Designing a minibinder against a cupin domain protein

The binder covered a surface made of beta strands and their adjoining loops, where aromatic and aliphatic side chains lay among charged ones and exposed backbone offered hydrogen bonds. This surface belonged to an (S)-ureidoglycine aminohydrolase cupin domain-containing protein from Gammaproteobacteria. The binder was a helical miniprotein of 66 residues.

Target sequence: MLPAKISKEEAMGVIFQRDDVTAKTHPDGHKTESVATMSSSDGKFHSGMYRSGKTRIDISKPYGVNEFMYFVSGSVTLTSSDGSAMTINTGEAVTMPKEWTGVWETDGYEKIWVIYSDE

Starting binder sequence: DKELEEALYKIERYFLIPGGVYKYKIKKLAEKYPDKAEDIYEILYEAEQGEISAEEMAEKMKELLK

Computed backbone of the complex, before any changes:
């Protein structure tokens, strides 16, 4: 297994032209695209890029993974279950704990992500 | 089977978050039930097309693997 680079052009969105991009249409109609740059052999550590259209997701049960996110375009507003809210803008990062519950709202974004899942 | 129900609940949850974690878990499920693997992936495809929700995907897999 070798190091997996995200080039500057890929980070600007070219990575989503790869043949291994997984596209989803969600029941509310919004579309997402995911591409992994690395998945560890034990399946617990993953990295890649992701983009999402406009959506509002109510995360009423724990998020389920620990995730680092760096936003390369767009933004997301996270309203935690205690009512506190934050907006993560382009050029900003957030670390998501697996225990988190709340509302995920966006008009669209692209991010670099790293996920740890203890399964 | 409680172990199966827990695995499917995690797949349902992971389907809605970014990354490939749900794909890894689907692969593990298909390896455990090799005679049902093609059906498992067909159900996953329906969910990826938005034809069924993540919850409906998990329920269909539960009925398949009972």

Every structure and every judgment about binding here came from computation, with no experiment behind it. Each step added mutations to the current lead, meaning the best design up to that point, and was compared with it. All mutations were in the binder.

Step 1 made F15L+I17S+K25Q+E48Y in the starting design. In helix 1, F15 lay against target K24 and hydrogen bonded to it through its backbone, while I17 rested on target Y63 and V65. K25 in helix 2 grazed target E119, and E48 in helix 3 touched target K24 and paired backbones with target T25. The variant was expected to be a weaker binder, and it could not be placed reliably on the target. Putting a polar serine against a hydrophobic patch was one plausible cause, though four simultaneous changes left the blame uncertain.

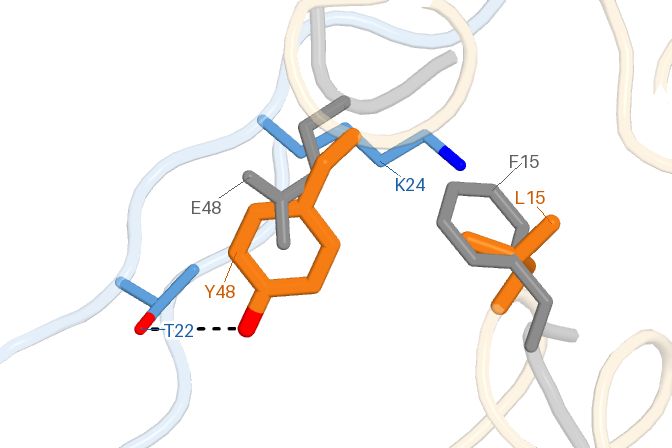
E48Y and F15L are shown near target T22 and K24, with old side chains gray, new ones orange and target residues blue. The close-ups each come from a single predicted structure, whose polar contacts are dashed; the description keeps to bonds found in a majority of the models.

Step 2 tried P18G+I26V. P18, in the loop after helix 1, sat against target Y50, and I26 in helix 2 had no lasting contact with the target. Predicted binding stayed about the same, so the starting design remained the current lead. G18 only brushed target I115, but binder K10, Y14 and V21 gained contacts with target E119, S117 and W113, respectively. These gains may have offset the loss of the proline ring.

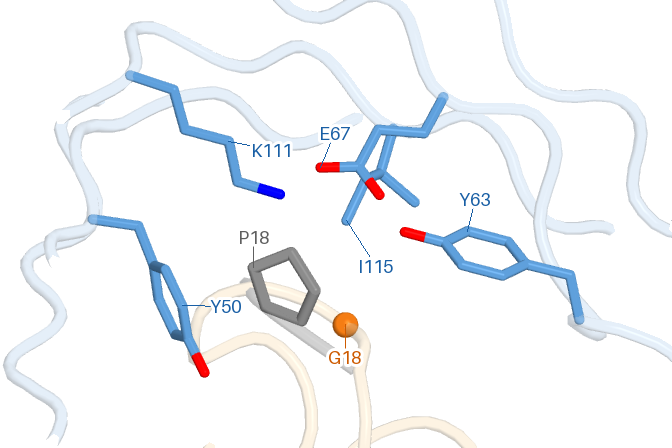
P18G is shown with target Y50, Y63, E67, K111 and I115.

Step 3 took F15L alone, at the residue that lay against target K24. This design was expected to be neither a stronger nor a weaker binder, and it was not kept. Leucine preserved both the packing and the backbone hydrogen bond to that lysine, suggesting that neither needed an aromatic ring.

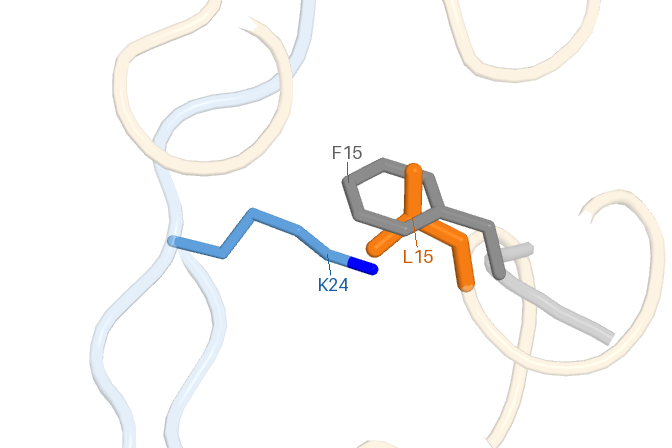
F15L is shown beside target K24.

Step 4 isolated K25Q, replacing the lysine that grazed target E119. Expected binding was essentially unchanged, and the current lead stood. Glutamine made no persistent target contact, so the fleeting approach of opposite charges had probably contributed little.

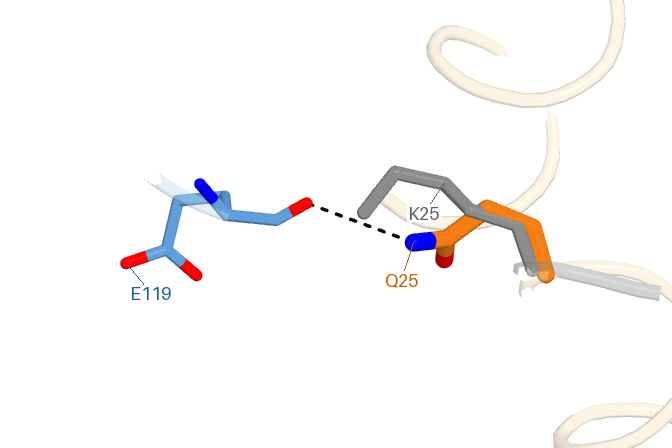
K25Q is shown with target E119.

Step 5 introduced E48F where glutamate had touched target K24 and bonded to the backbone of target T25. The result was expected to be a comparable binder and was set aside. Phenylalanine kept both contacts and also reached target T22. The useful feature here seemed to be the backbone hydrogen bond, which either residue could supply. Together, these single mutations pointed toward I17S as the trouble in step 1, without proving it.

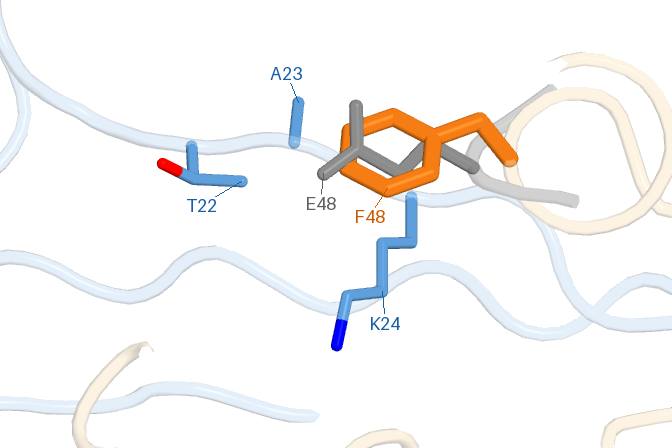
E48F is shown near target T22, A23 and K24.

Step 6 combined I17V+V21F. I17 had rested on target Y63 and V65, and V21 in helix 2 on target H46. The pair was expected to give a stronger binder and became the current lead. V17 kept the partners of isoleucine, while F21 spanned target H46 and I115. The larger ring plausibly covered hydrophobic surface beyond the reach of valine, although neither mutation was tested alone.

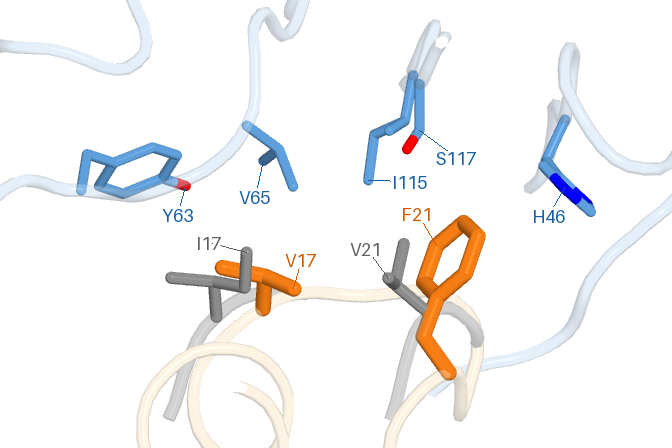
I17V and V21F are shown among target H46, Y63, V65, I115 and S117.

Step 7 made K10N+Q49T. In the current lead, K10 in helix 1 formed a salt bridge with target E119, and Q49 in helix 3 skimmed target T25. A much weaker binder was expected from this pair. N10 scarcely reached the glutamate, while T49 remained as marginal as the glutamine had been. Binder P18 also lost its packing against target E67, W113 and I115, although the backbone of binder G20 gained a hydrogen bond to target S34. The broken salt bridge was the likelier cause, since asparagine has neither the charge nor the length of lysine.

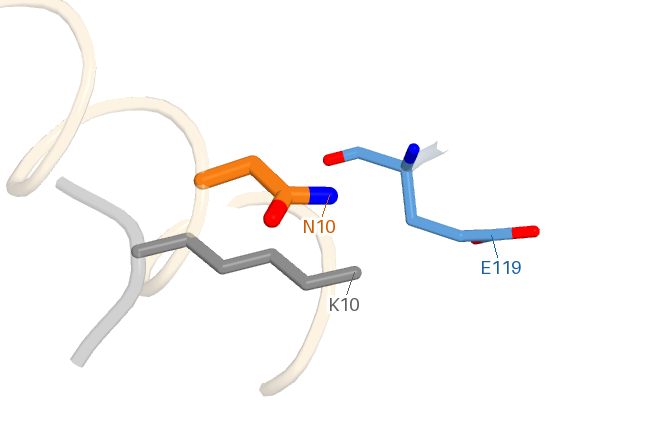
K10N is shown beside target E119.

Step 8 placed G20D at the start of helix 2, where glycine had made only faint contact with target S34. This variant was expected to be a stronger binder, and it took over as the current lead, carrying I17V+G20D+V21F. The aspartate hydrogen bonded to target T22. That bond may have supplied the gain, and because aspartate generally suits the first turn of a helix, it may also have steadied the binder.

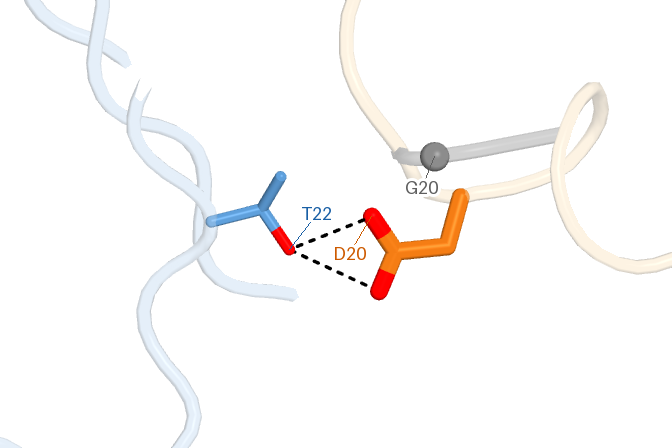
G20D is shown with target T22.

Step 9 tested R13N+V17F+P18K+E55D. R13 in helix 1 had hydrogen bonded to the backbone of target K61 and P62, and V17 lay on target Y63 and V65. P18 nestled among target Y50, E67, W113 and I115, while E55 in helix 4 just reached target K61. The design was expected to be a far weaker binder, and no dependable bound arrangement emerged. A bulky ring at 17 and a long charged chain at 18 may have overcrowded a snug region, but their effects could not be separated from the rest.

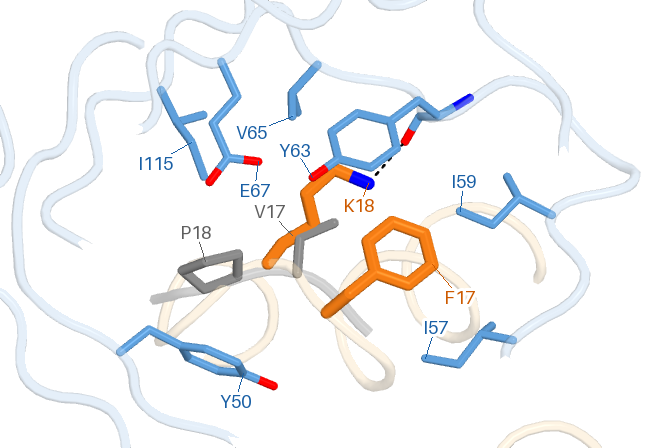
P18K and V17F are shown with target Y50, I57, I59, Y63, V65, E67 and I115.

Step 10 made E55R, reversing the charge of the glutamate that lay near target K61. The prediction was for a weaker binder. Arginine brought a positive charge close to that lysine, so repulsion was the likely reason. Even a residue at the rim of the interface could apparently matter through its charge.

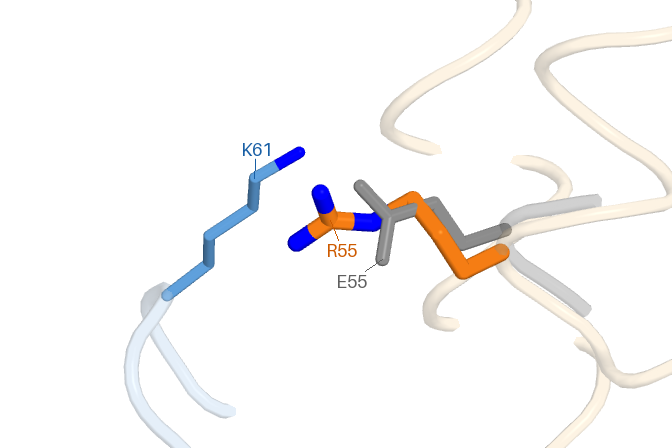
E55R is shown near target K61.

Step 11 brought in V17L+P18T+K25Y+G50E. V17 and P18 occupied the patch around target Y63 and Y50, K25 grazed target E119, and G50, in the loop after helix 3, paired backbones with target T25. This combination was expected to be a much weaker binder. It had no trustworthy placement, so contacts could not explain the result. Poor fit at 17 and 18 was possible, as was strain in a loop that had lost its glycine.

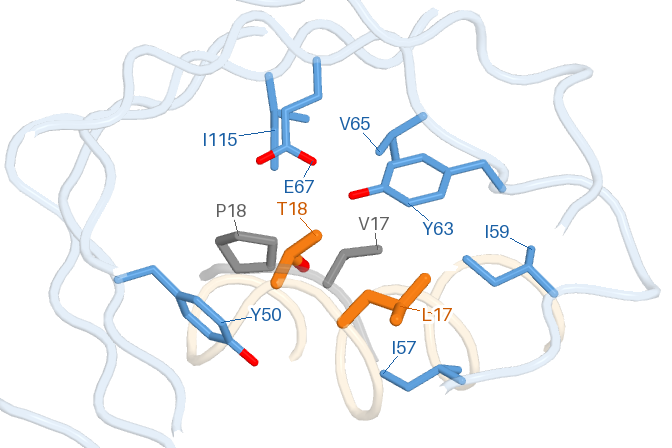
P18T and V17L are shown among target Y50, I57, I59, Y63, V65, E67 and I115.

Step 12 tried E42R at a helix 3 position with no regular target partner. The variant was expected to bind about as well as the current lead and was not carried forward. Arginine found no partner either, though binder V17 picked up a contact with target I115. Unlike position 55, this site was probably too remote for charge reversal to matter.

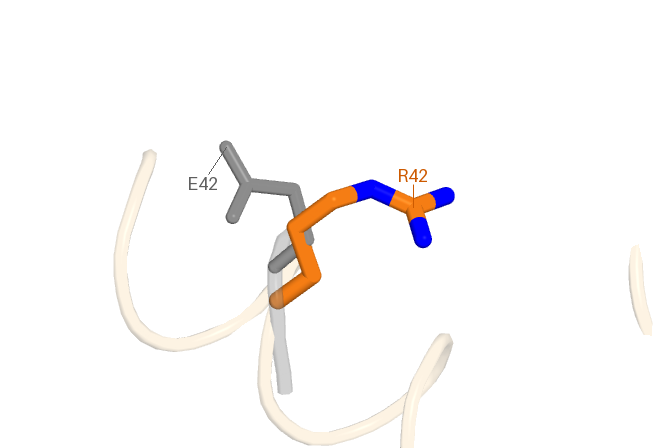
E42R is shown with no target residue close enough to be drawn.

Step 13 made Y9N in helix 1, where tyrosine had lightly touched target K61 and P62. The design was expected to be a far weaker binder. N9 held no steady contact, and the binder shifted on the target. Binder E12 lost its salt bridge to target K61, binder Y14 its hydrogen bond to target S117, and binder V17 its contact with target V65. New packing of binder Y14 on target G64, and of binder P18 on target Y63 and W104, evidently did not compensate. With these neighbors, the tyrosine may have helped to position helix 1.

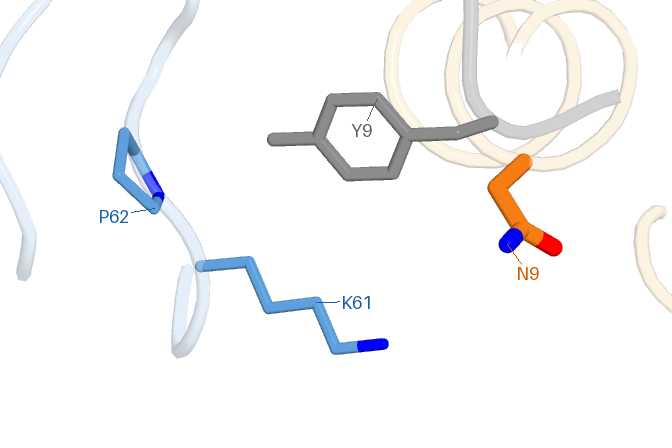
Y9N is shown beside target K61 and P62.

Step 14 combined P18K+G19M+D20N+E48P. P18 had sat among target Y50, E67, W113 and I115, and the backbone of its loop neighbor G19 bonded to target S34. D20 bonded to target T22, and E48 to the backbone of target T25. Here too a much weaker binder was expected, with no credible model of the complex. Lysine may have fitted badly at 18, methionine may have restricted the loop, and proline, which lacks a backbone NH, may have distorted helix 3.

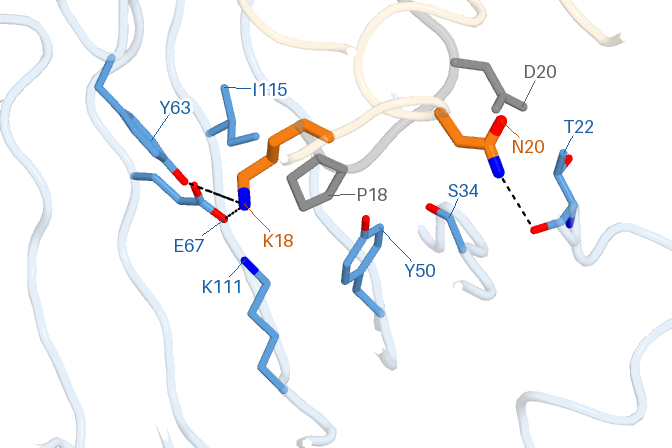
P18K and D20N are shown with target T22, S34, Y50, Y63, E67, K111 and I115.

Step 15 introduced V17S+D20E+Y22L+Q49M. V17 had covered target Y63 and V65, D20 bonded to target T22, Y22 in helix 2 leaned on target K24, and Q49 skimmed target T25. These mutations were expected to make a far weaker binder. S17 left its hydrophobic partners, E20 traded the hydrogen bond for contact with target A36 and H46, and L22 and M49 hardly met the target. Binder Y9 and F21 gained contacts, while binder R13 lost its packing against target K61. Serine at 17 had now appeared in two losing designs, consistent with a need for a nonpolar side chain there.

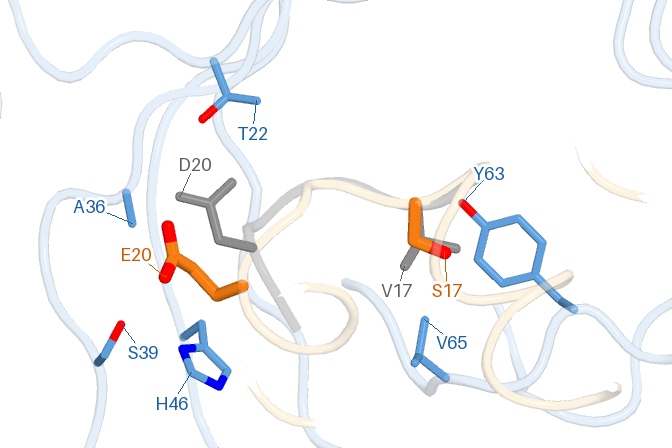
D20E and V17S are shown near target T22, A36, S39, H46, Y63 and V65.

Step 16 made E12Y in helix 1, replacing the glutamate that formed a salt bridge with target K61. It was expected to be a weaker binder. Tyrosine found no stable contact, and binder R13 stopped packing against the same lysine. As in step 10, target K61 seemed to favor negative charge nearby.

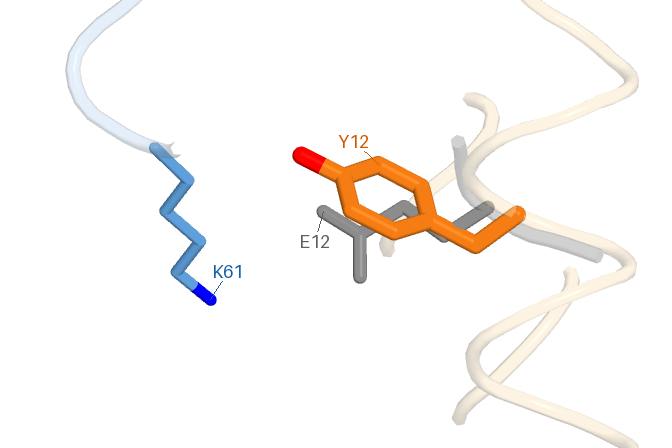
E12Y is shown with target K61.

Step 17 tested E12D+R13Q+F21H+G50L. E12 and R13 had both engaged target K61, F21 spanned target H46 and I115, and G50 paired with the backbone of target T25. The expectation was a much weaker binder. The binder moved, D12 lost the salt bridge, and Q13 kept only part of the hydrogen bonding of arginine. H21 settled near target W113 and bonded to target E67, while L50 lay along target T25, H26 and P27 without the backbone bond. Binder F15 also let go of target K24. The new contacts apparently could not replace several lost anchors.

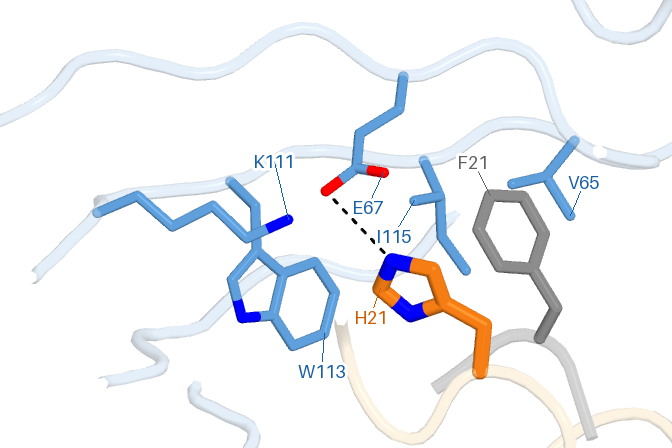
F21H is shown with target V65, E67, K111, W113 and I115, with the old binder laid onto the new pose.

Step 18 made Y9N+R13I+Y14M+P18G. Y9 had brushed target K61 and P62, and R13 bonded to their backbone. Y14 touched target V65 and bonded to target S117, and P18 sat among target Y50, E67, W113 and I115. This design was expected to be a stronger binder and became the current lead. N9 now hydrogen bonded to target K61, I13 lay against target I59, K61 and Y63, and M14 covered target Y63 and V65. G18 made little contact, but the backbone of binder L16 gained a hydrogen bond to target Y50. In exchange, binder V17, G19 and D20 gave up their respective interactions with target V65, S34 and T22.

Nonpolar residues at 13 and 14, together with a more flexible loop, may have let helix 1 settle more closely around target Y63. No single mutation could be credited. Y9N had been very damaging alone, and P18G had been part of a neutral pair, so the value of a mutation could depend on its neighbors.

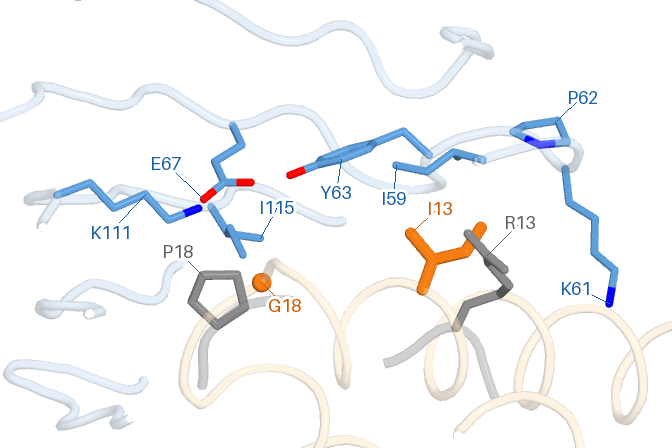
R13I and P18G are shown among target I59, K61, P62, Y63, E67, K111 and I115.

The design from step 18 was the best overall. It carried Y9N+R13I+Y14M+I17V+P18G+G20D+V21F, had a confidently modelled interface, and was expected to be a far stronger binder than the starting design.

Final binder sequence: DKELEEALNKIEIMFLVGGDFYKYKIKKLAEKYPDKAEDIYEILYEAEQGEISAEEMAEKMKELLK

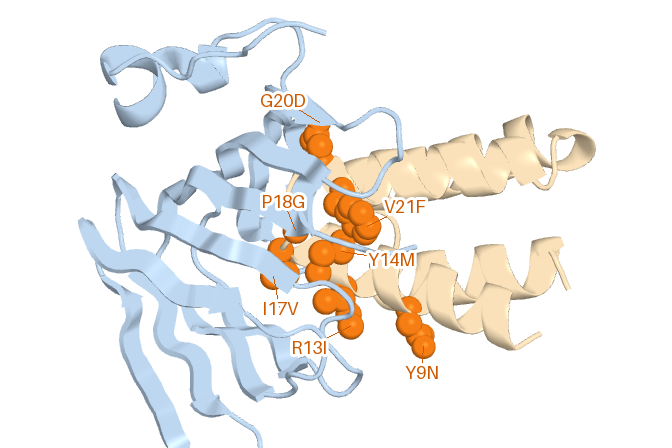
The whole final complex is shown with the target pale blue, the binder pale orange and the side chains that differ from the start as orange spheres.

Against this target, the predictions favored a hydrophobic center supplied by binder positions 13, 14, 17 and 21. Isoleucine, methionine and valine at the first three gathered around target Y63 and reached target I59, V65 and W104, respectively. Phenylalanine at 21 covered target H46, V65, I115 and S117. Position 17 suited a modest, branched, nonpolar side chain, and position 18 accepted proline or glycine.

Around that center, they favored complementary charges and short polar side chains: lysine at binder position 10 for target E119, glutamate at 12 for target K61, and aspartate at 20, which bonded to target S34 in the final model. Asparagine at 9 was favored only alongside the other changes of step 18. Backbone hydrogen bonds completed the interface, from binder F15 to target K24, L16 to target Y50, V17 to target K111, and E48 and G50 to target T25. Positions 15 and 48 each tolerated a different side chain when that bond survived.

The predictions argued against removing either salt bridge or placing a positive charge at binder position 55, beside target K61. With less certainty, because these mutations came in groups, they also disfavored serine, leucine or phenylalanine at binder position 17, lysine or threonine at 18, proline at 48, and replacement of the loop glycines at 19 and 50.